# Reshaping a minibinder against CLEC3A

The target was C-type lectin domain family 3 member A (CLEC3A) from placental mammals, possibly represented here by just one domain. The binding site covered a helix and the loops around it.

Target sequence: MDKKDGDLKTQIEKLWREVNALKEMQALQTVCLRGTKVHKKCYLASEGLKHFHEANEDCISKGGTLVIPRNSDEINALRDYGKSSLPGVNDFWLGINDMVTEGKFVDVHGVTISFLNWDRAQPNGGKRENCALFSQSAQGKWSDEVCRSSKRYICEFIIPK

Starting minibinder, 63 residues: PPHMTLEELGEAIDELSREVREYDREVEASGNASEEQYETIDELERELYILWYEHFELERRAQ

Predicted starting complex, target first:
Amino acid sequence: MDKKDGDLKTQIEKLWREVNALKEMQALQTVCLRGTKVHKKCYLASEGLKHFHEANEDCISKGGTLVIPRNSDEINALRDYGKSSLPGVNDFWLGINDMVTEGKFVDVHGVTISFLNWDRAQPNGGKRENCALFSQSAQGKWSDEVCRSSKRYICEFIIPK
Amino acid sequence: PPHMTLEELGEAIDELSREVREYDREVEASGNASEEQYETIDELERELYILWYEHFELERRAQ
Repeated sequence: MDKKDGDLKTQIEKLWREVNALKEMQALQTVCLRGTKVHKKCYLASEGLKHFHEANEDCISKGGTLVIPRNSDEINALRDYGKSSLPGVNDFWLGINDMVTEGKFVDVHGVTISFLNWDRAQPNGGKRENCALFSQSAQGKWSDEVCRSSKRYICEFIIPK
Repeated sequence: PPHMTLEELGEAIDELSREVREYDREVEASGNASEEQYETIDELERELYILWYEHFELERRAQ
């Protein structure tokens, strides 16, 4: 009785965790049907142009963020996805900025980034250009830009497991 | 106190976000935004991101 009751409580807790995980996966699948999956991330290209903040809010409203490339593989995946989903578009917003502290580039959660992919002589805009762009013509290298510029963007969504 | 709770930060973010949207709407409706108006939006957004990063950090530590 005692061990059997403890096993049932453990099983119930496991089931609730599995149900919550399935609900999160279902929401991700709904968003990812319009985009693509790359390893543990799902990407979704924008339908229009937005300022950096508006683009960030749009991605957050969908349950993701502006893309934050963490390594060279993700750069390559974004190059490929961007060519197919944003044909003719050279640059798009990354979730990277130094709006709060000039020269200190962070992701959209304020966390200092460890993977850097700045183009030669970039960033160079000083206190005027505080938001990062991915550039197709620079093979996925980054440049800084005025955050109120209207650019296309890509949202990323983290796939559990 | 200088430390805001998660709830207080959320309320401040909501209030400032509304202010940013309202001012941005006014600037767009004018059709002739000045450099001073753009600088005002930039400063409001900077303040919003200060609060946003603090909120995220506090949220992360609560996990």

The target's helix presented H53, E54, E57 and I60, flanked by loop residues including M99, V100, H109 and R148. The binder met this surface with two helices, mainly the second. Each design added mutations to the best so far, called the reference. All structures and binding effects were computed, not measured, and may be mistaken.

## D24→E + R46→Y + Y53→A

With D24→E + R46→Y + Y53→A, the modelled complex seemed far more loosely bound. Binder D24 had formed a salt bridge with target R148, R46 had hydrogen-bonded to the target's V100 backbone, and Y53 had covered the target loop around V108. No reliable pose emerged. Alanine may have left too little surface against that loop, but any of the mutations could have been responsible.

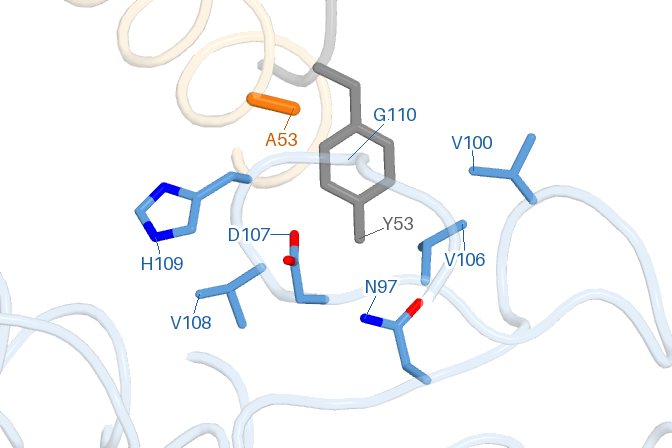
Y53→A near target N97, V100 and V106 to G110, with the old side chain gray, the new one orange and target residues blue. Throughout, dashed lines are the polar contacts of just the one model drawn; the discussion ignores those that don't recur across predictions.

## E11→R + D24→H + Y53→I

The interface after E11→R + D24→H + Y53→I was predicted to be more stable. On the binder's first helix, H24 replaced an aspartate that lay uncomfortably near target E54. It gave up the salt bridge but packed against target R148 and H51, hydrogen-bonding to the latter. On the second helix, I53 touched only target G110, and binder Y49 took over the hydrogen bond to target N97. Position 11 made no lasting contact either way. Less charge repulsion and less crowding may both have helped. This design became the reference.

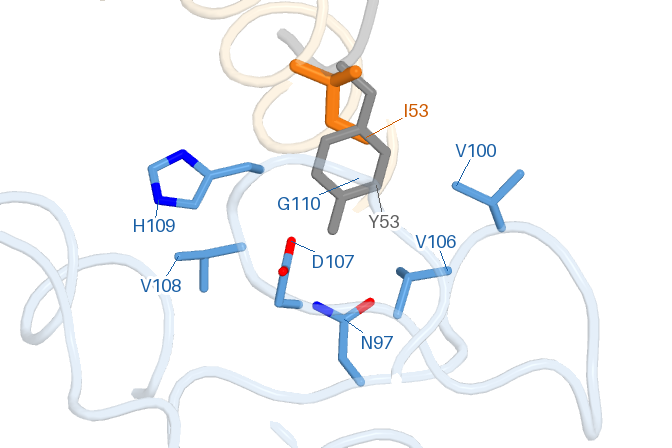
Y53→I beside target N97, V100 and V106 to G110.

## E28→L + E45→R

E28→L + E45→R against the reference gave the reference a large advantage in predicted binding. Binder E28 had only grazed target H51, whereas E45 had rested on target H53 with a backbone hydrogen bond. The variant found no dependable pose, perhaps because arginine brought positive charge near target R148.

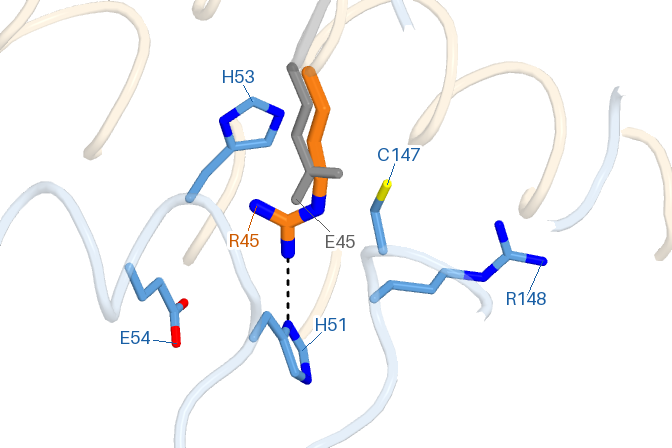
E45→R with target H51, H53, E54, C147 and R148.

## R21→Y + Y38→W + E45→T

When R21→Y + Y38→W + E45→T was modelled, the complex was destabilized. Binder Y21 and W38 kept their predecessors' packing on target E54 and R148, respectively. T45 still touched target H53 but lost the hydrogen bond, and binder F56 shifted from target I60 to V108. Removing charges that complemented the target may also have cost something.

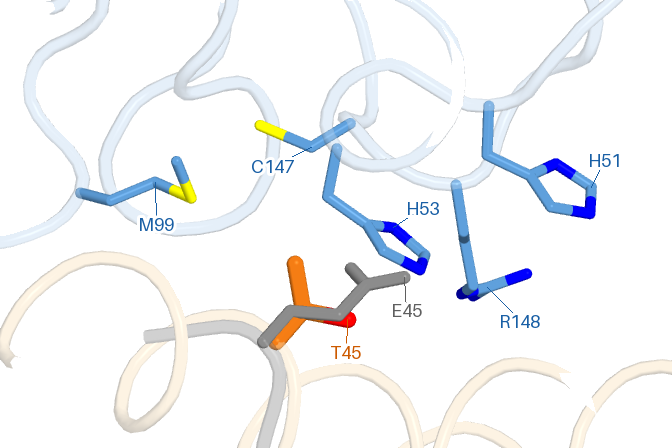
E45→T among target H51, H53, M99 and R148.

## Y38→F + E45→D + F56→W

The Y38→F + E45→D + F56→W variant was predicted to lose affinity. Binder F38 stayed on target R148, and W56 added target T65 to its I60 and H109 contacts. However, the shorter D45 lacked the hydrogen bond to target H53, and binder W52 lost its bond to target E57. These losses apparently outweighed the extra packing and a new salt bridge from binder R21 to target E54.

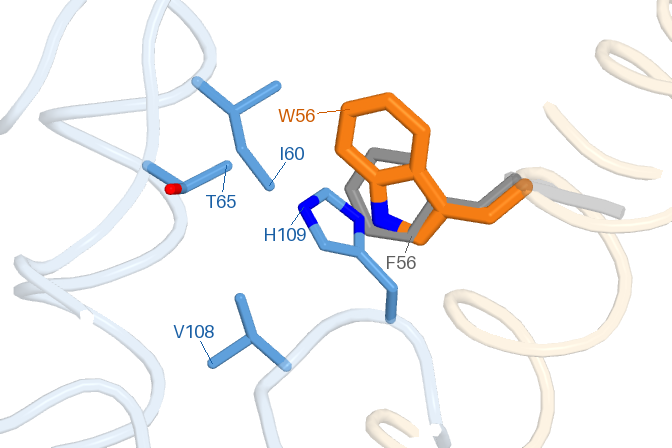
F56→W near target I60, T65, V108 and H109.

## Y38→W + I53→Y + F56→R

Y38→W + I53→Y + F56→R made predicted binding much weaker, leaving no trustworthy pose. The mutations enlarged the binder residues facing target R148 and G110, and put a charge where F56 had lain on target I60 and H109. That partly nonpolar patch plausibly suited a ring better than arginine.

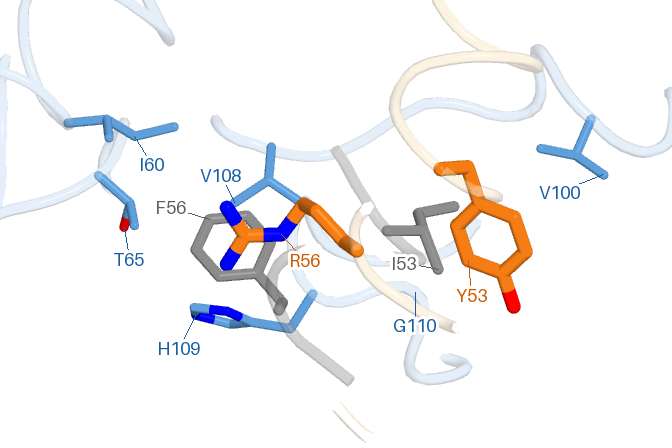
F56→R + I53→Y near target I60, T65, V100 and V108 to G110.

## S17→P + Y49→F

With S17→P + Y49→F, the computed complex seemed much more loosely bound. Binder S17 had hydrogen-bonded to target E57, while proline merely touched it and may have distorted the first helix. Without a hydroxyl, F49 lost the bonds to target N97 and the D107 backbone, and it also left target H53. Binder W52 came away from target E57 as well.

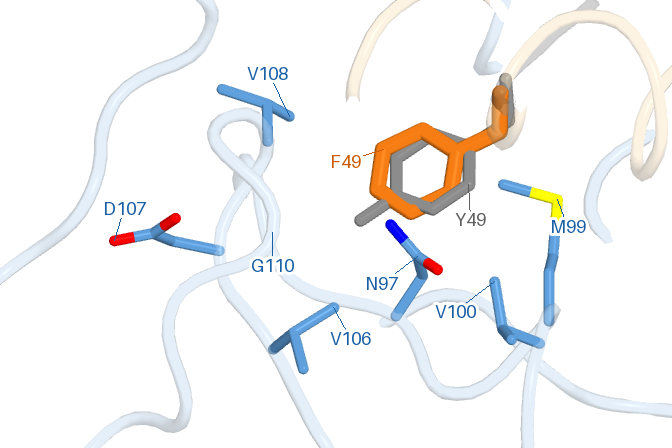
Y49→F beside target N97, M99, V100 and V106 to V108.

## E28→H + R46→K

The interface after E28→H + R46→K was predicted to be about as stable as before. Binder H28 made no persistent contact. K46 lost arginine's hydrogen bond to the target's M99 backbone but packed on M99 and V100, suggesting that the bond was dispensable. The reference stayed.

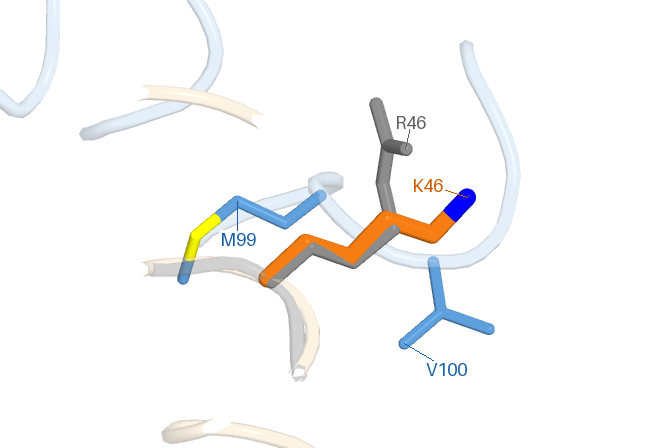
R46→K against target M99 and V100.

## E28→Y + Y38→H + F56→R

For E28→Y + Y38→H + F56→R, predicted binding strongly favored the reference. No convincing pose was found, so the old contacts with target H51, R148, I60 and H109 could not be followed. Arginine at binder position 56 again accompanied a large loss, though again alongside other mutations.

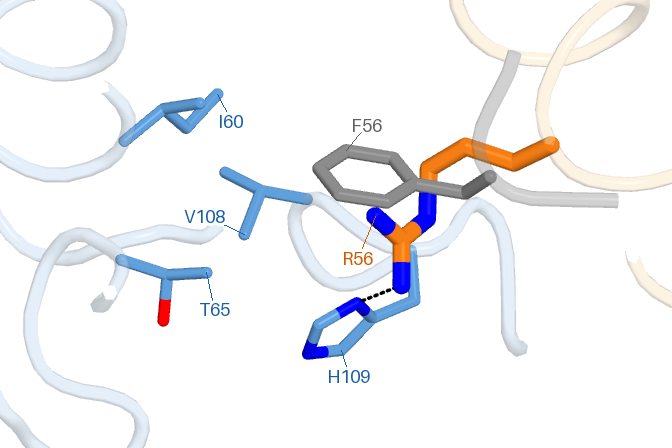
F56→R with target I60, T65, V108 and H109.

## E28→H + Y49→I

When E28→H + Y49→I was modelled, the complex was greatly stabilized. Binder Y49 had reached into the target's loops, hydrogen-bonding to N97 and the D107 backbone. I49 simply packed on target H53 and M99, while binder I41 gained contact with target R148 and R46 with target V100. H28 remained away from the target and had already appeared in a neutral design, making Y49→I the likelier cause. A compact nonpolar side chain may have let the helix seat better. This design became the reference.

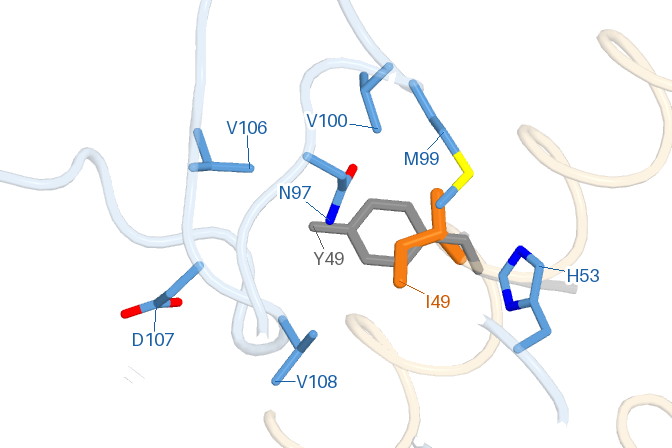
Y49→I near target H53, N97, M99, V100 and V108.

## R25→N + L48→N

The R25→N + L48→N variant was expected to lose affinity. Binder position 25 had no stable contact before or after. N48 kept leucine's packing on target H53 and added a hydrogen bond to target E57, but binder R21 and H24 lost their packing on target E54 and R148, respectively.

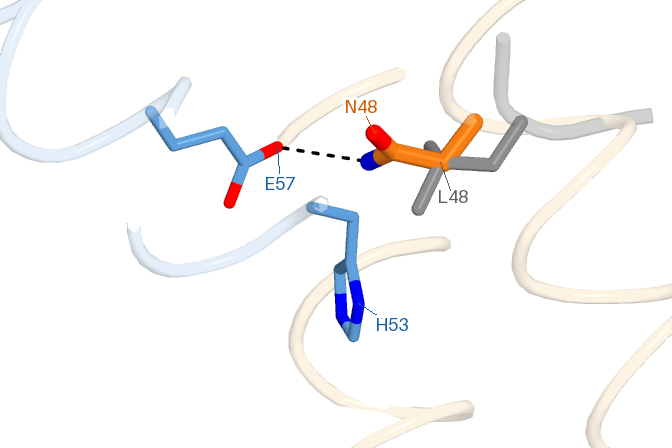
L48→N beside target H53 and E57.

## V20→I + L48→N

V20→I + L48→N made predicted binding essentially no different, and the reference was retained. Binder N48 made the same contacts as in the previous design, and R21 and H24 suffered the same losses. This time binder I20 reached target H53, which valine had not. That packing may have offset a cost of N48, or R25→N may have caused the earlier decline.

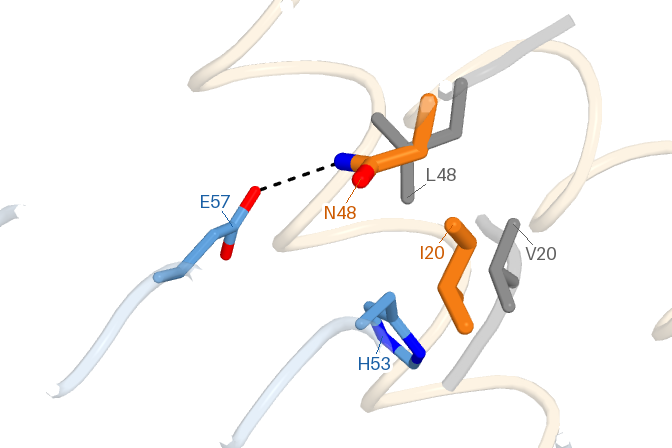
L48→N + V20→I around target H53 and E57.

## V20→I + E45→V

With V20→I + E45→V, the modelled complex seemed far more loosely bound and had no reliable pose. Since I20 had just been tolerated, suspicion fell on binder V45. Valine offered neither glutamate's reach along target H53 nor its negative charge near target R148.

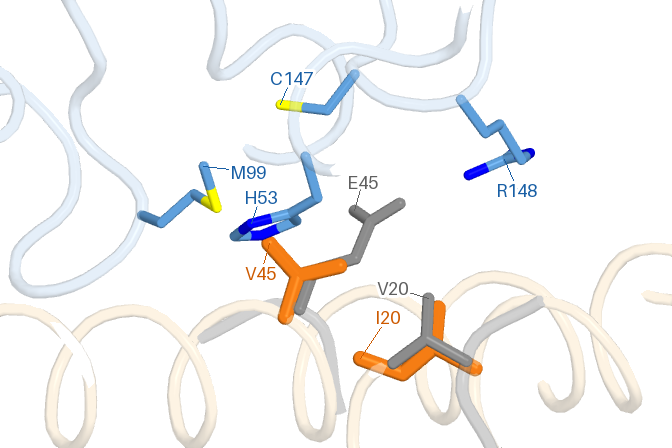
E45→V + V20→I, with the variant laid onto the reference's pose, near target H53, M99, C147 and R148.

## I49→Y + I53→Y

The interface after I49→Y + I53→Y was predicted to be far less stable. The restored binder tyrosines recovered their starting contacts, including hydrogen bonds from Y49 to target H53 and N56, and from Y53 to target N97. Meanwhile, binder R21 left target E54, and H24 and I41 left target R148. The rings seemed to gain local contacts at the expense of fit elsewhere.

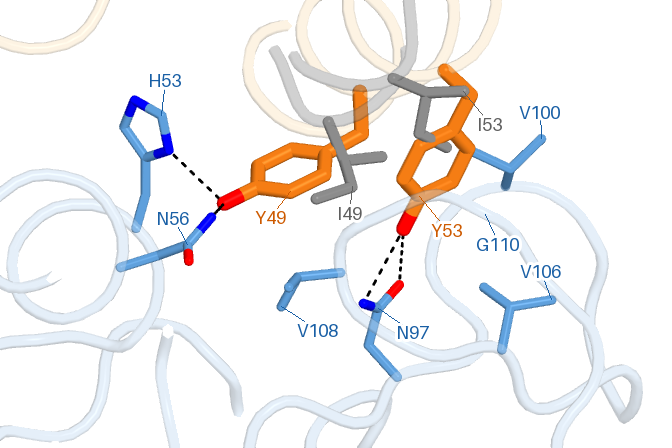
I53→Y + I49→Y among target H53, N56, N97, V100, V108 and G110.

## E39→K + I50→M

E39→K + I50→M against the reference gave the reference a wide lead in predicted binding. Binder E39 had only brushed target R128, K39 made no lasting contact, and position 50 skimmed target V100 in both designs. These small changes did not explain the result, although lysine may have been repelled by target R128.

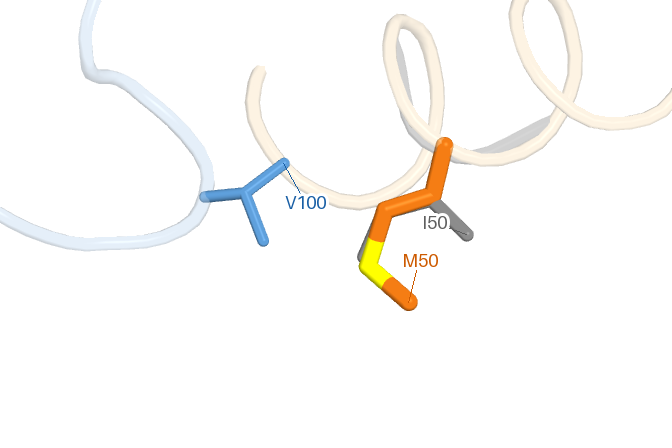
I50→M next to target V100.

## E39→R + E45→K + L48→D

When E39→R + E45→K + L48→D was modelled, the complex was severely destabilized. The binder adopted a different pose, in which none of the mutated residues held a contact. Positive charges near target R128 and R148, and aspartate near target E57, plausibly worked against the original placement.

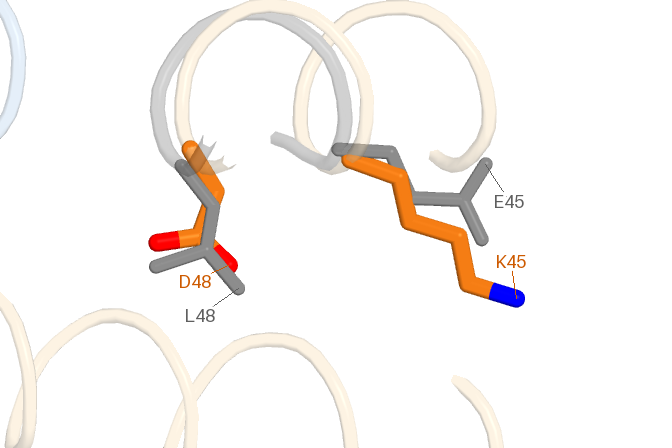
E45→K + L48→D, with the old binder laid onto the new pose and no target residue close enough to draw.

## What the target wanted

The best design carried E11→R + D24→H + E28→H + Y49→I + Y53→I. It was predicted to bind far better than the starting binder, with a confidently modelled interface.

Final sequence: PPHMTLEELGRAIDELSREVREYHREVHASGNASEEQYETIDELERELIILWIEHFELERRAQ

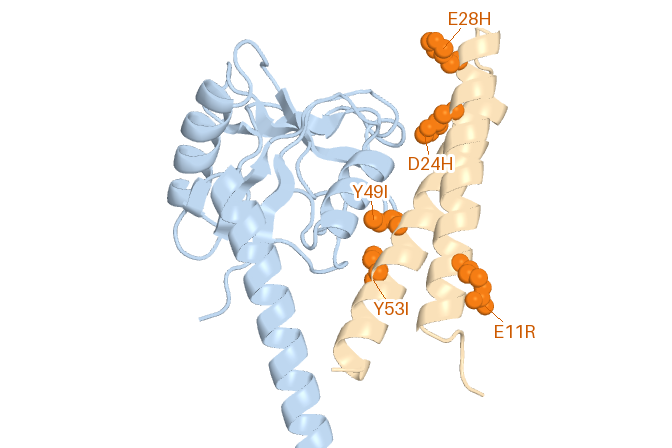
The whole final complex, with the target pale blue, the binder pale orange and side chains that differ from the start as orange spheres.

The predictions favored compact nonpolar residues on the binder's second helix: I49 against target H53 and M99, and I53 against target H109 and G110. Binder L48 also packed on target H53, while aromatic W52 and F56 covered target I60. Around this core, binder S17 and W52 hydrogen-bonded to target E57, R21 lay on target E54, and H24, Y38 and I41 surrounded target R148. The acidic binder residues E35 and D42 paired with target R128.

The predictions also favored keeping binder E45, since every design that replaced it fared worse, even with aspartate. They argued against tyrosines at binder positions 49 and 53, proline at 17, and positive charges at 39, 45 or 56, although each was tested together with other mutations. Overall, side chains that fitted the whole surface were favored over those that collected the most local contacts.